A tyrosine flanked by charged side chains stands out from the first helix of our target, a YbaK/aminoacyl-tRNA synthetase-associated domain-containing protein from Rhodospirillales. Facing it is a helical minibinder of 87 residues. All structures and outcomes here are model predictions, plausible but untested by experiment.

Target: MPEAFYRLKAFLSERGTAFRLTEHAPEGRTDLASALRGHALADSAKSMVVQVRTPGQADRYFLAVVPGHRRVDFKRIEQITGGKKASLAPAQLAGELTGCVMGAVPPFSFHPDLTPLVDPDLFDRAQVVFNAARLECSIWLAGSDFAALAKPHAAAIAEAELVPA

Starting binder: MDELDEDVLEFEQEFQQYGENLARNNPGAAEQISAQMAEFYRLMEEYARSRNDPEQRREKYEQLRQLYRSFLAFVAEVERRERRRRQ

The predicted pose of the binder on its target:
């Protein structure tokens, strides 16, 4: 009985946010999950736990959320947060902060030490889809509902898309 | 998975099925259904957290069961009022 799954559903329900649940084969990779679910990769919310180090201060942790077809720009996170060095958090710590195995982390934080940073490229989608704290379960939100929940945490943190050769 | 887990998962399925159908057909009930669903999911989180505390786990199970019964009574009342309105 996964605690994080019900925390997520409670969070959405408390806000009156309609959501659709789908079950599928376990999958943690955003591109493979998008293919299983049958939607554009750009409609996926990809979540990563980022550690930011600043000399003389405790380490800070951020939930970086970008569209599934884009990568997180760690230098941009350093600039936005005023930190010295940003990198992926160690997997065990990321698990403690999110209550999820990696690959299953939804694009919302329920931990006071984990601050969301959500790329605005996700705000103009018709739908946003992500794993629901389980590798085998996903949530579909209307894009406008996702944007309303995520806009307070907006930060341009995705790398520029690569230009095809 | 044990008997308590099976029960609460069945409660959840019925909550979702009846809640979605009732909210769609009765917009005036949607706010209350949403509030009950939020409460149900909050209790499910607490139940899941209590897996290593059998006494607390049983207590959360009973709270889930009571909420489920209250929800079924609410569904029946809304359906009864809707049937009368159509007549």
């Amino acid at each position: 009985m996964p605690e994080a799954f019900y925390r997520l559903k409670a969070f959405l329900s408390e806000r009156g946010t309609a959501f659709r649940l789908t079950e599928h084969a376990p999958e943690g990779r955003t591109d493979l999950a998008s293919a299983l679910r049958g939607h554009a990769l750009a409609d996926s919310a990809k979540s990563m736990v980022v550690q930011v180090r600043t000399p003389g201060q405790a380490d800070r942790y951020f939930l970086a959320v970008v569209p599934g077809h884009r990568r997180v720009d760690f230098k941009r996170i350093e600039q936005i947060t005023g930190g010295k060095k940003a990198s992926l958090a160690p997997a065990q710590l990321a698990g403690e902060l999110t209550g999820c195995v990696m690959g299953a982390v939804p694009p919302f934080s329920f931990h006071p030490d984990l601050t969301p940073l959500v790329d605005p490229d996700l705000f103009d989608r018709a739908q946003v889809v992500f794993n629901a704290a389980r590798l085998e379960c996903s949530i579909w939100l209307a894009g406008s509902d996702f944007a309303a929940l995520a806009k307070p945490h907006a930060a341009a943190i995705a790398e520029a898309e690569l230009v095809p050769a | 998975m044990d008997e308590l887990d099976e029960d609460v998962l069945e409660f959840e399925q019925e909550f979702q099925q009846y809640g979605e159908n009732l909210a769609r057909n009765n917009p005036g009930a949607a706010e209350q259904i949403s509030a009950q669903m939020a409460e149900f999911y909050r209790l499910m989180e607490e139940y899941a957290r209590s897996r290593n505390d059998p006494e607390q786990r049983r207590e959360k199970y009973e709270q889930l069961r009571q909420l489920y019964r209250s929800f079924l009574a609410f569904v029946a009342e809304v359906e009864r009022r809707e049937r009368r309105r159509r007549q």

The site runs from the target's Met1, past that tyrosine, Tyr6, to a loop and strand ending at Leu21. Each mutant is built on the best design so far, called the template, and compared with it. Substitutions are always in the binder.

## Mutant 1

A38I+E45Q alters the binder's second helix. Ala38 rests against the target's Ser13 and Glu14, while Glu45 lies across Glu3, Tyr6 and Arg7, forming a salt bridge with the arginine.

Binding-wise, the variant is predicted to be severely impaired, and it is dropped. No reliable pose emerges. Crowding at 38 or the lost charge pair could be responsible.

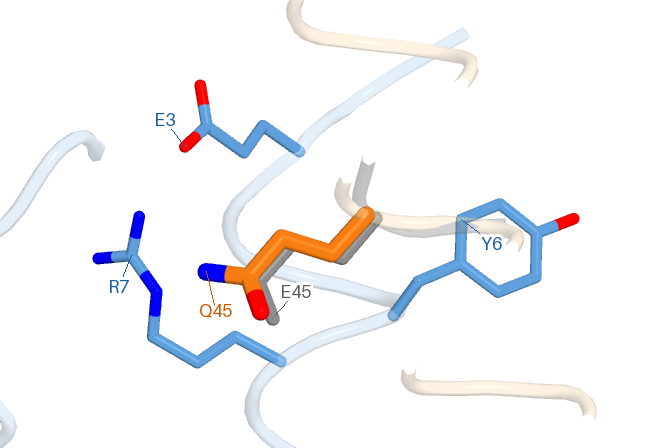
E45Q, laid onto the template's pose near Glu3, Tyr6 and Arg7, with the old side chain gray, the new one orange and target residues blue. In every panel, a dashed line is a polar contact in that particular model; only those that persist from model to model count as bonds in the text.

## Mutant 2

In Q16T+I33T+E46Q+V75A, only Gln16 starts near the target, grazing its Lys9 and Leu21.

The model suggests this variant should bind about as well as the template, which stays. None of the new residues makes a lasting contact, so the interface probably changes little.

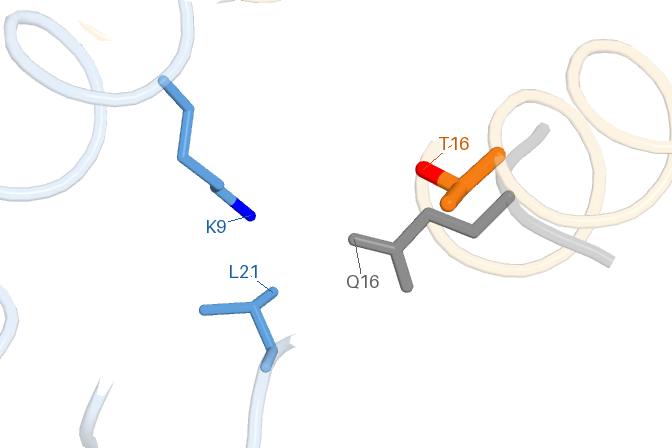
Q16T beside the target's Lys9 and Leu21.

## Mutant 3

L4M+E12D+Q13R+R24E includes one interface residue: Glu12 packs against and hydrogen-bonds to the target's Tyr6, and pairs with its Lys9.

Incorporating these substitutions is expected to boost affinity, and all four enter the template. Asp12 keeps the same interactions with a shorter side chain, the other three make no lasting contact, and the binder's Gln16 settles against Leu21. A less flexible acid may help, but no single substitution can be credited.

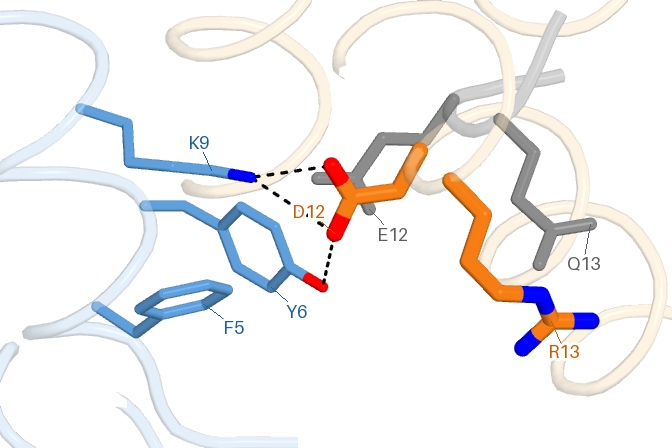
E12D and Q13R with the target's Phe5, Tyr6 and Lys9.

## Mutant 4

S34H+A48V changes opposite ends of the site. Ser34 only brushes the target's Ser13 and Gly16, and Ala48 sits against Met1 and Glu3.

Predicted binding is improved, and both substitutions are kept. His34 packs against Gly16, where the absence of a side chain leaves the backbone accessible, and Val48 touches Glu3 and Tyr6. Either or both may be filling space that the smaller residues left empty.

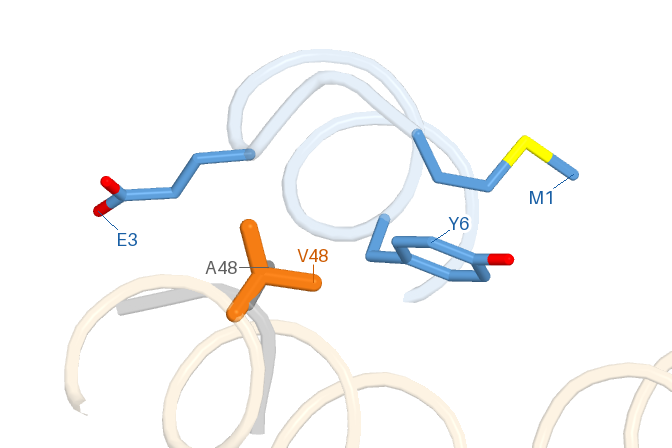
A48V with the target's Met1, Glu3 and Tyr6.

## Mutant 5

Q16T now comes alone. In the current template, Gln16 hydrogen-bonds to the target's Lys9 and leans on Leu21.

The variant should, by prediction, bind more tightly, and it becomes the template. Thr16 preserves both contacts and adds Phe19, which the binder's Tyr41 now reaches too, although Asp12 loses its hydrogen bond to Tyr6. Threonine's hydroxyl and methyl plausibly suit this partly polar, partly oily patch. Mutant 2 showed no gain with the same substitution, so its surroundings seem to matter.

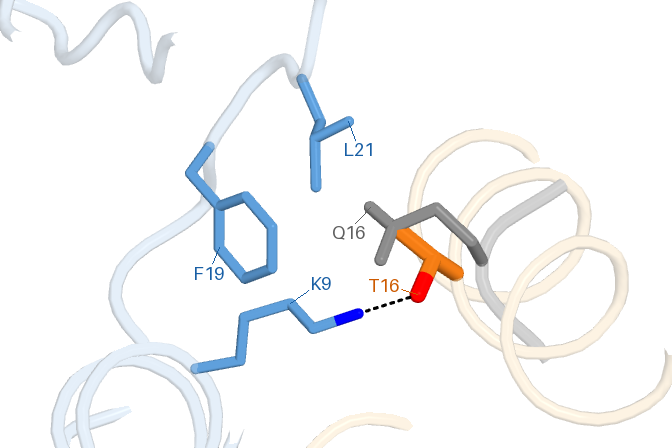
Q16T with the target's Lys9, Phe19 and Leu21.

## Mutant 6

E20D+Y41L shortens two side chains. Glu20 touches the target's Ala18, and Tyr41 spreads over Lys9, Ala10, Ser13 and Phe19.

Incorporating the pair is predicted to reduce affinity sharply, so it is discarded. The model finds no dependable pose. Losing the broad, central aromatic ring is the likelier cause, though Asp20 may contribute.

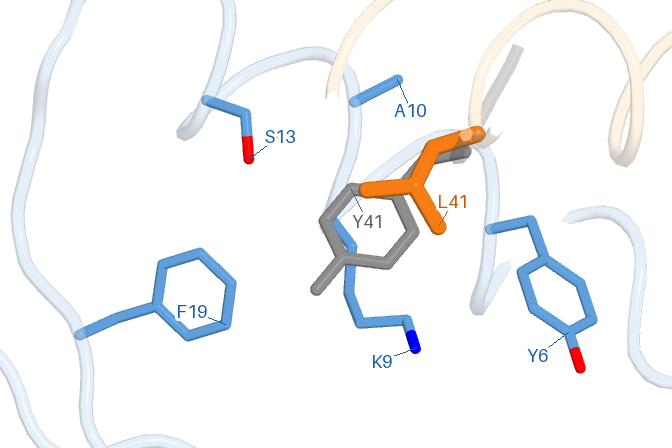
Y41L with the target's Tyr6, Lys9, Ala10, Ser13 and Phe19.

## Mutant 7

H34R+E45R introduces two arginines. His34 rests on the target's Gly16, and Glu45 pairs with Arg7 while lying close to the like-charged Glu3.

Modelled binding is badly impaired, and the template stands. Arg34 touches Gly16 and Ala18; Arg45 bridges to Glu3 but now faces the positive Arg7. The binder's Tyr41 loses Phe19. One repulsion has been traded for another, and either arginine may disturb the neighbouring packing.

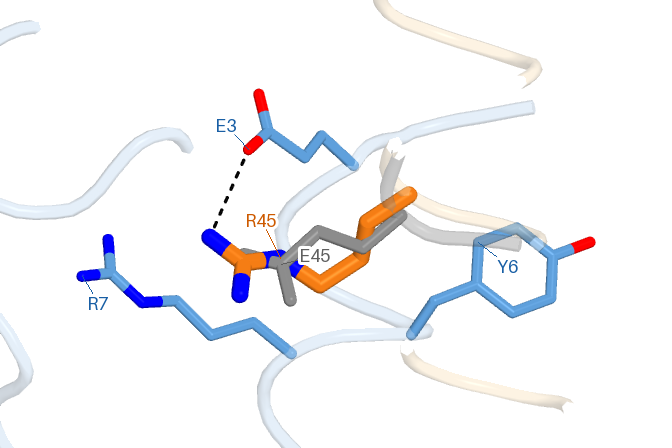
E45R with the target's Glu3, Tyr6 and Arg7.

## Mutant 8

V8W+A38F+V48W+R49K brings in three large rings. Val8 grazes the target's Met1, Ala38 meets Ser13 and Glu14, Val48 covers Met1, Glu3 and Tyr6, and Arg49 pairs with Glu3.

This variant should bind far less tightly in the model, and it is set aside. Phe38 adds Ala10 and Trp48 trades Met1 for Pro2, while Trp8 and Lys49 hardly reach the target. The binder's Leu9 loses Met1, and its Tyr41 loses Phe19. The extra bulk probably disrupts an already close fit.

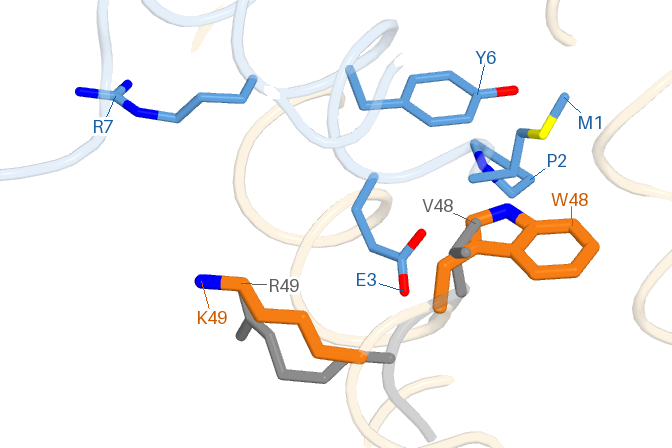
V48W and R49K with the target's Met1, Pro2, Glu3, Tyr6 and Arg7.

## Mutant 9

E20F+H34Q+R42A+E45H replaces Glu20 and His34, which touch the target's Ala18 and Gly16 respectively, along with Arg42 and Glu45, which pair with Glu14 and Arg7.

Incorporating this set is expected to cut affinity steeply, and none of it is kept. Phe20 lies on Ala18 and Phe19, and His45 hydrogen-bonds to Glu3, but Gln34 and Ala42 make only glancing contact. The binder's Thr16 also loses Lys9 and Phe19. The new contacts apparently cannot offset these losses, which include two salt bridges.

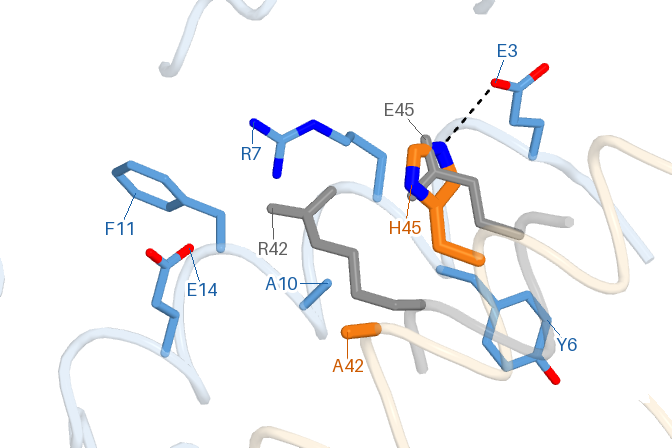
E45H and R42A with the target's Glu3, Tyr6, Arg7, Ala10 and Glu14.

## Mutant 10

A23I+I33T alters two residues that have no lasting contact with the target.

In binding terms, the prediction is an improvement, and both substitutions join the template. Ile23 just brushes the target's Ala18, and Thr33 remains out of contact. Elsewhere, the binder's Glu20 moves from Ala18 to Arg20 and hydrogen-bonds to the backbone of Leu21, while His34 gains a hydrogen bond to the backbone of Gly16. The benefit looks indirect, perhaps a better seating of the helices.

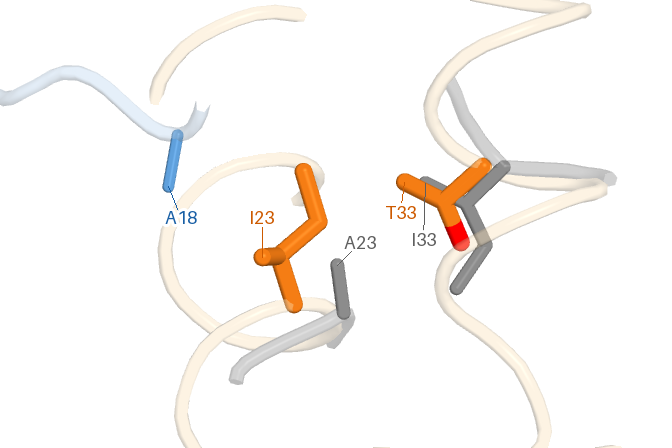
A23I and I33T, with the target's Ala18.

## Mutant 11

E20L replaces the glutamate that packs against the target's Phe19 and Arg20 and hydrogen-bonds to Leu21.

We expect the variant to bind about as well as the template, which is retained. Leu20 keeps only Phe19, and the binder's Thr16 loses its hydrogen bond to Lys9. Nonpolar contact may compensate; in any case, the bond to Leu21 appears dispensable.

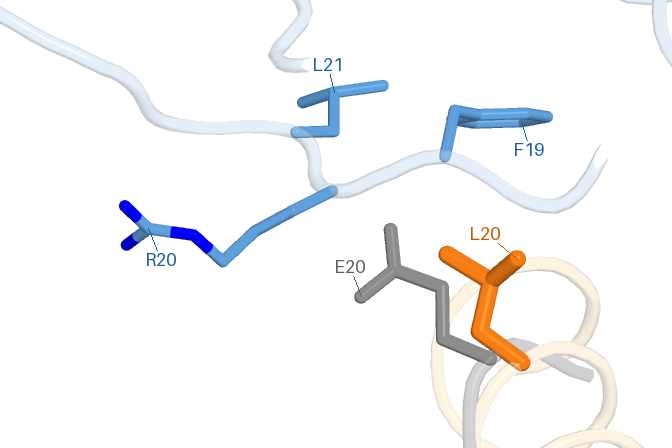
E20L with the target's Phe19, Arg20 and Leu21.

## Mutant 12

Y41W+E45K changes the middle of the interface, where Tyr41 covers the target's Lys9, Ala10 and Phe19, and Glu45 spans Glu3, Tyr6 and Arg7.

Incorporating both is predicted to reduce affinity greatly, and they are rejected. The binder shifts to another pose, in which neither new residue holds a contact. Tryptophan may be too large here, and Arg7 may repel lysine; the two effects cannot be separated.

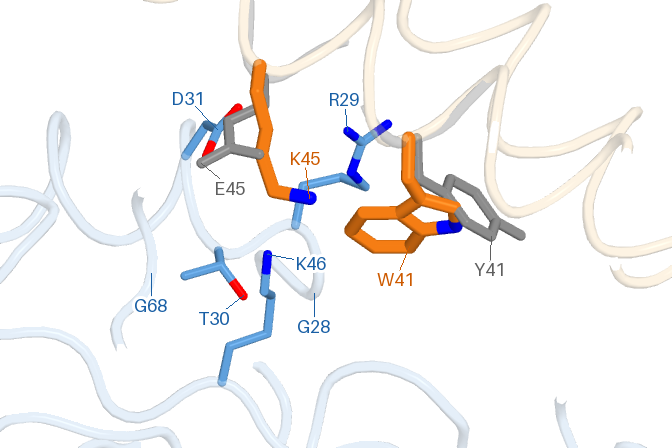
Y41W and E45K, with the template laid onto the mutant's pose, and the target's Gly28, Arg29, Thr30, Asp31, Lys46 and Gly68.

## Mutant 13

L9E+E45I+E46Q+R49E rearranges charges. Leu9 touches the target's Met1 and Glu46 has no partner, while Glu45 pairs with Arg7 and Arg49 with Glu3.

Computed binding is essentially unchanged, so the template stays. Glu9 still touches Met1, and Ile45 packs across Glu3, Tyr6 and Arg7. Glu49 takes over the salt bridge to Arg7, despite the nearby Glu3. Position 45 therefore need not be acidic, perhaps provided that a neighbour supplies the charge.

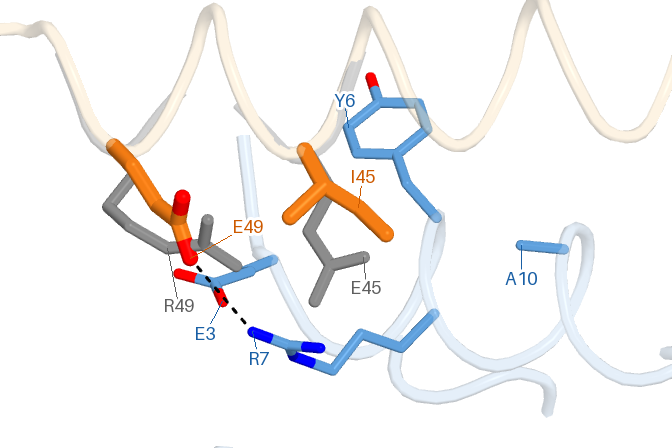
E45I and R49E with the target's Glu3, Tyr6, Arg7 and Ala10.

## Mutant 14

I23F+H34S+A38Y+R49N replaces Ile23, which grazes the target's Ala18; His34, which holds Gly16 and Thr17; Ala38, against Ser13 and Glu14; and Arg49, paired with Glu3.

The variant should bind less tightly, according to the model, and is not adopted. Phe23 packs on Ala18, Tyr38 adds Ala10, and Asn49 hydrogen-bonds to Glu3. Ser34, however, scarcely reaches the loop, and the binder's Arg42 loses its salt bridge to Glu14. These losses probably outweigh the added packing.

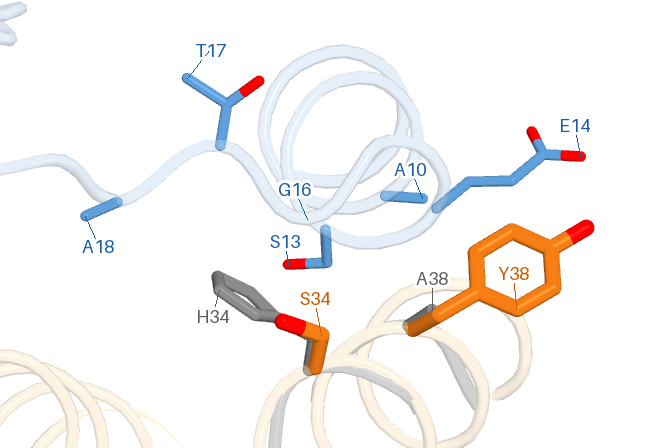
A38Y and H34S with the target's Ala10, Ser13, Glu14, Gly16, Thr17 and Ala18.

## Mutant 15

H34K isolates the histidine that packs against the target's Gly16 and Thr17 and hydrogen-bonds to the Gly16 backbone.

Incorporating H34K is expected to reduce affinity drastically, and His34 stays. Lys34 keeps the hydrogen bond but loses Thr17. The binder's Thr16, Tyr41 and Arg42 also lose interactions with Lys9, Phe19 and Glu14, respectively. The compact ring seems to seat the binder in a way that a flexible chain cannot, consistent with the setbacks in mutants carrying arginine, glutamine or serine here.

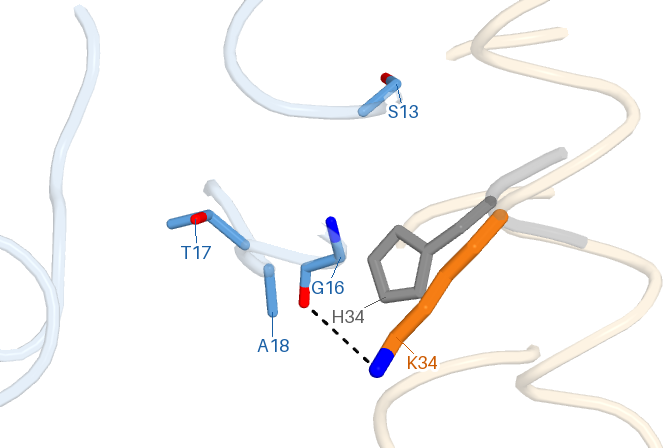
H34K with the target's Ser13, Gly16, Thr17 and Ala18.

## What the target wants

The best design overall is mutant 10, carrying L4M+E12D+Q13R+Q16T+A23I+R24E+I33T+S34H+A48V. It is predicted to bind far better than the starting design, with a confidently modelled interface.

Final binder: MDEMDEDVLEFDREFTQYGENLIENNPGAAEQTHAQMAEFYRLMEEYVRSRNDPEQRREKYEQLRQLYRSFLAFVAEVERRERRRRQ

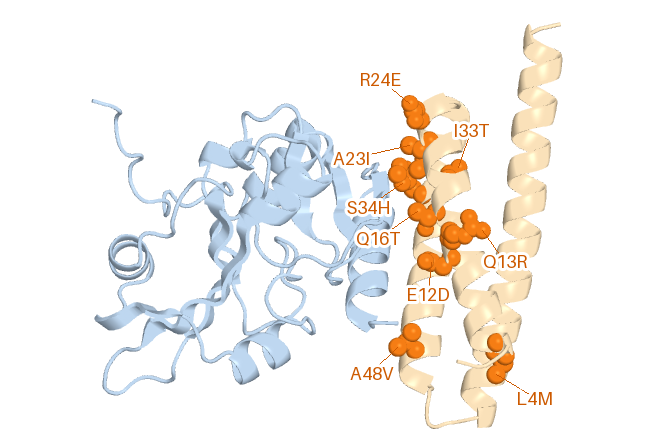
The final complex, with the target pale blue, the binder pale orange and side chains that differ from the start as orange spheres.

The predictions favor a binder with tyrosine at 41, over the target's Lys9, Ala10 and Phe19, and a small alanine at 38, against Ser13 and Glu14, although neither position is tested alone. Single substitutions support histidine at 34, against the Gly16 loop, and threonine at 16, beside Lys9. Moderately sized nonpolar side chains, the binder's Met44 and Val48, cover the target's Tyr6.

Around this packing, the favored charges complement the target: an acid at 12 for Lys9, arginine at 42 for Glu14, and an opposite partner for Arg7, supplied from 45 or 49. Position 20 accepts glutamate or leucine. The predictions argue against lysine at 34 and, less directly because other substitutions accompany them, against a positive charge at 45, replacing Tyr41, and bulky side chains at 38 or 48.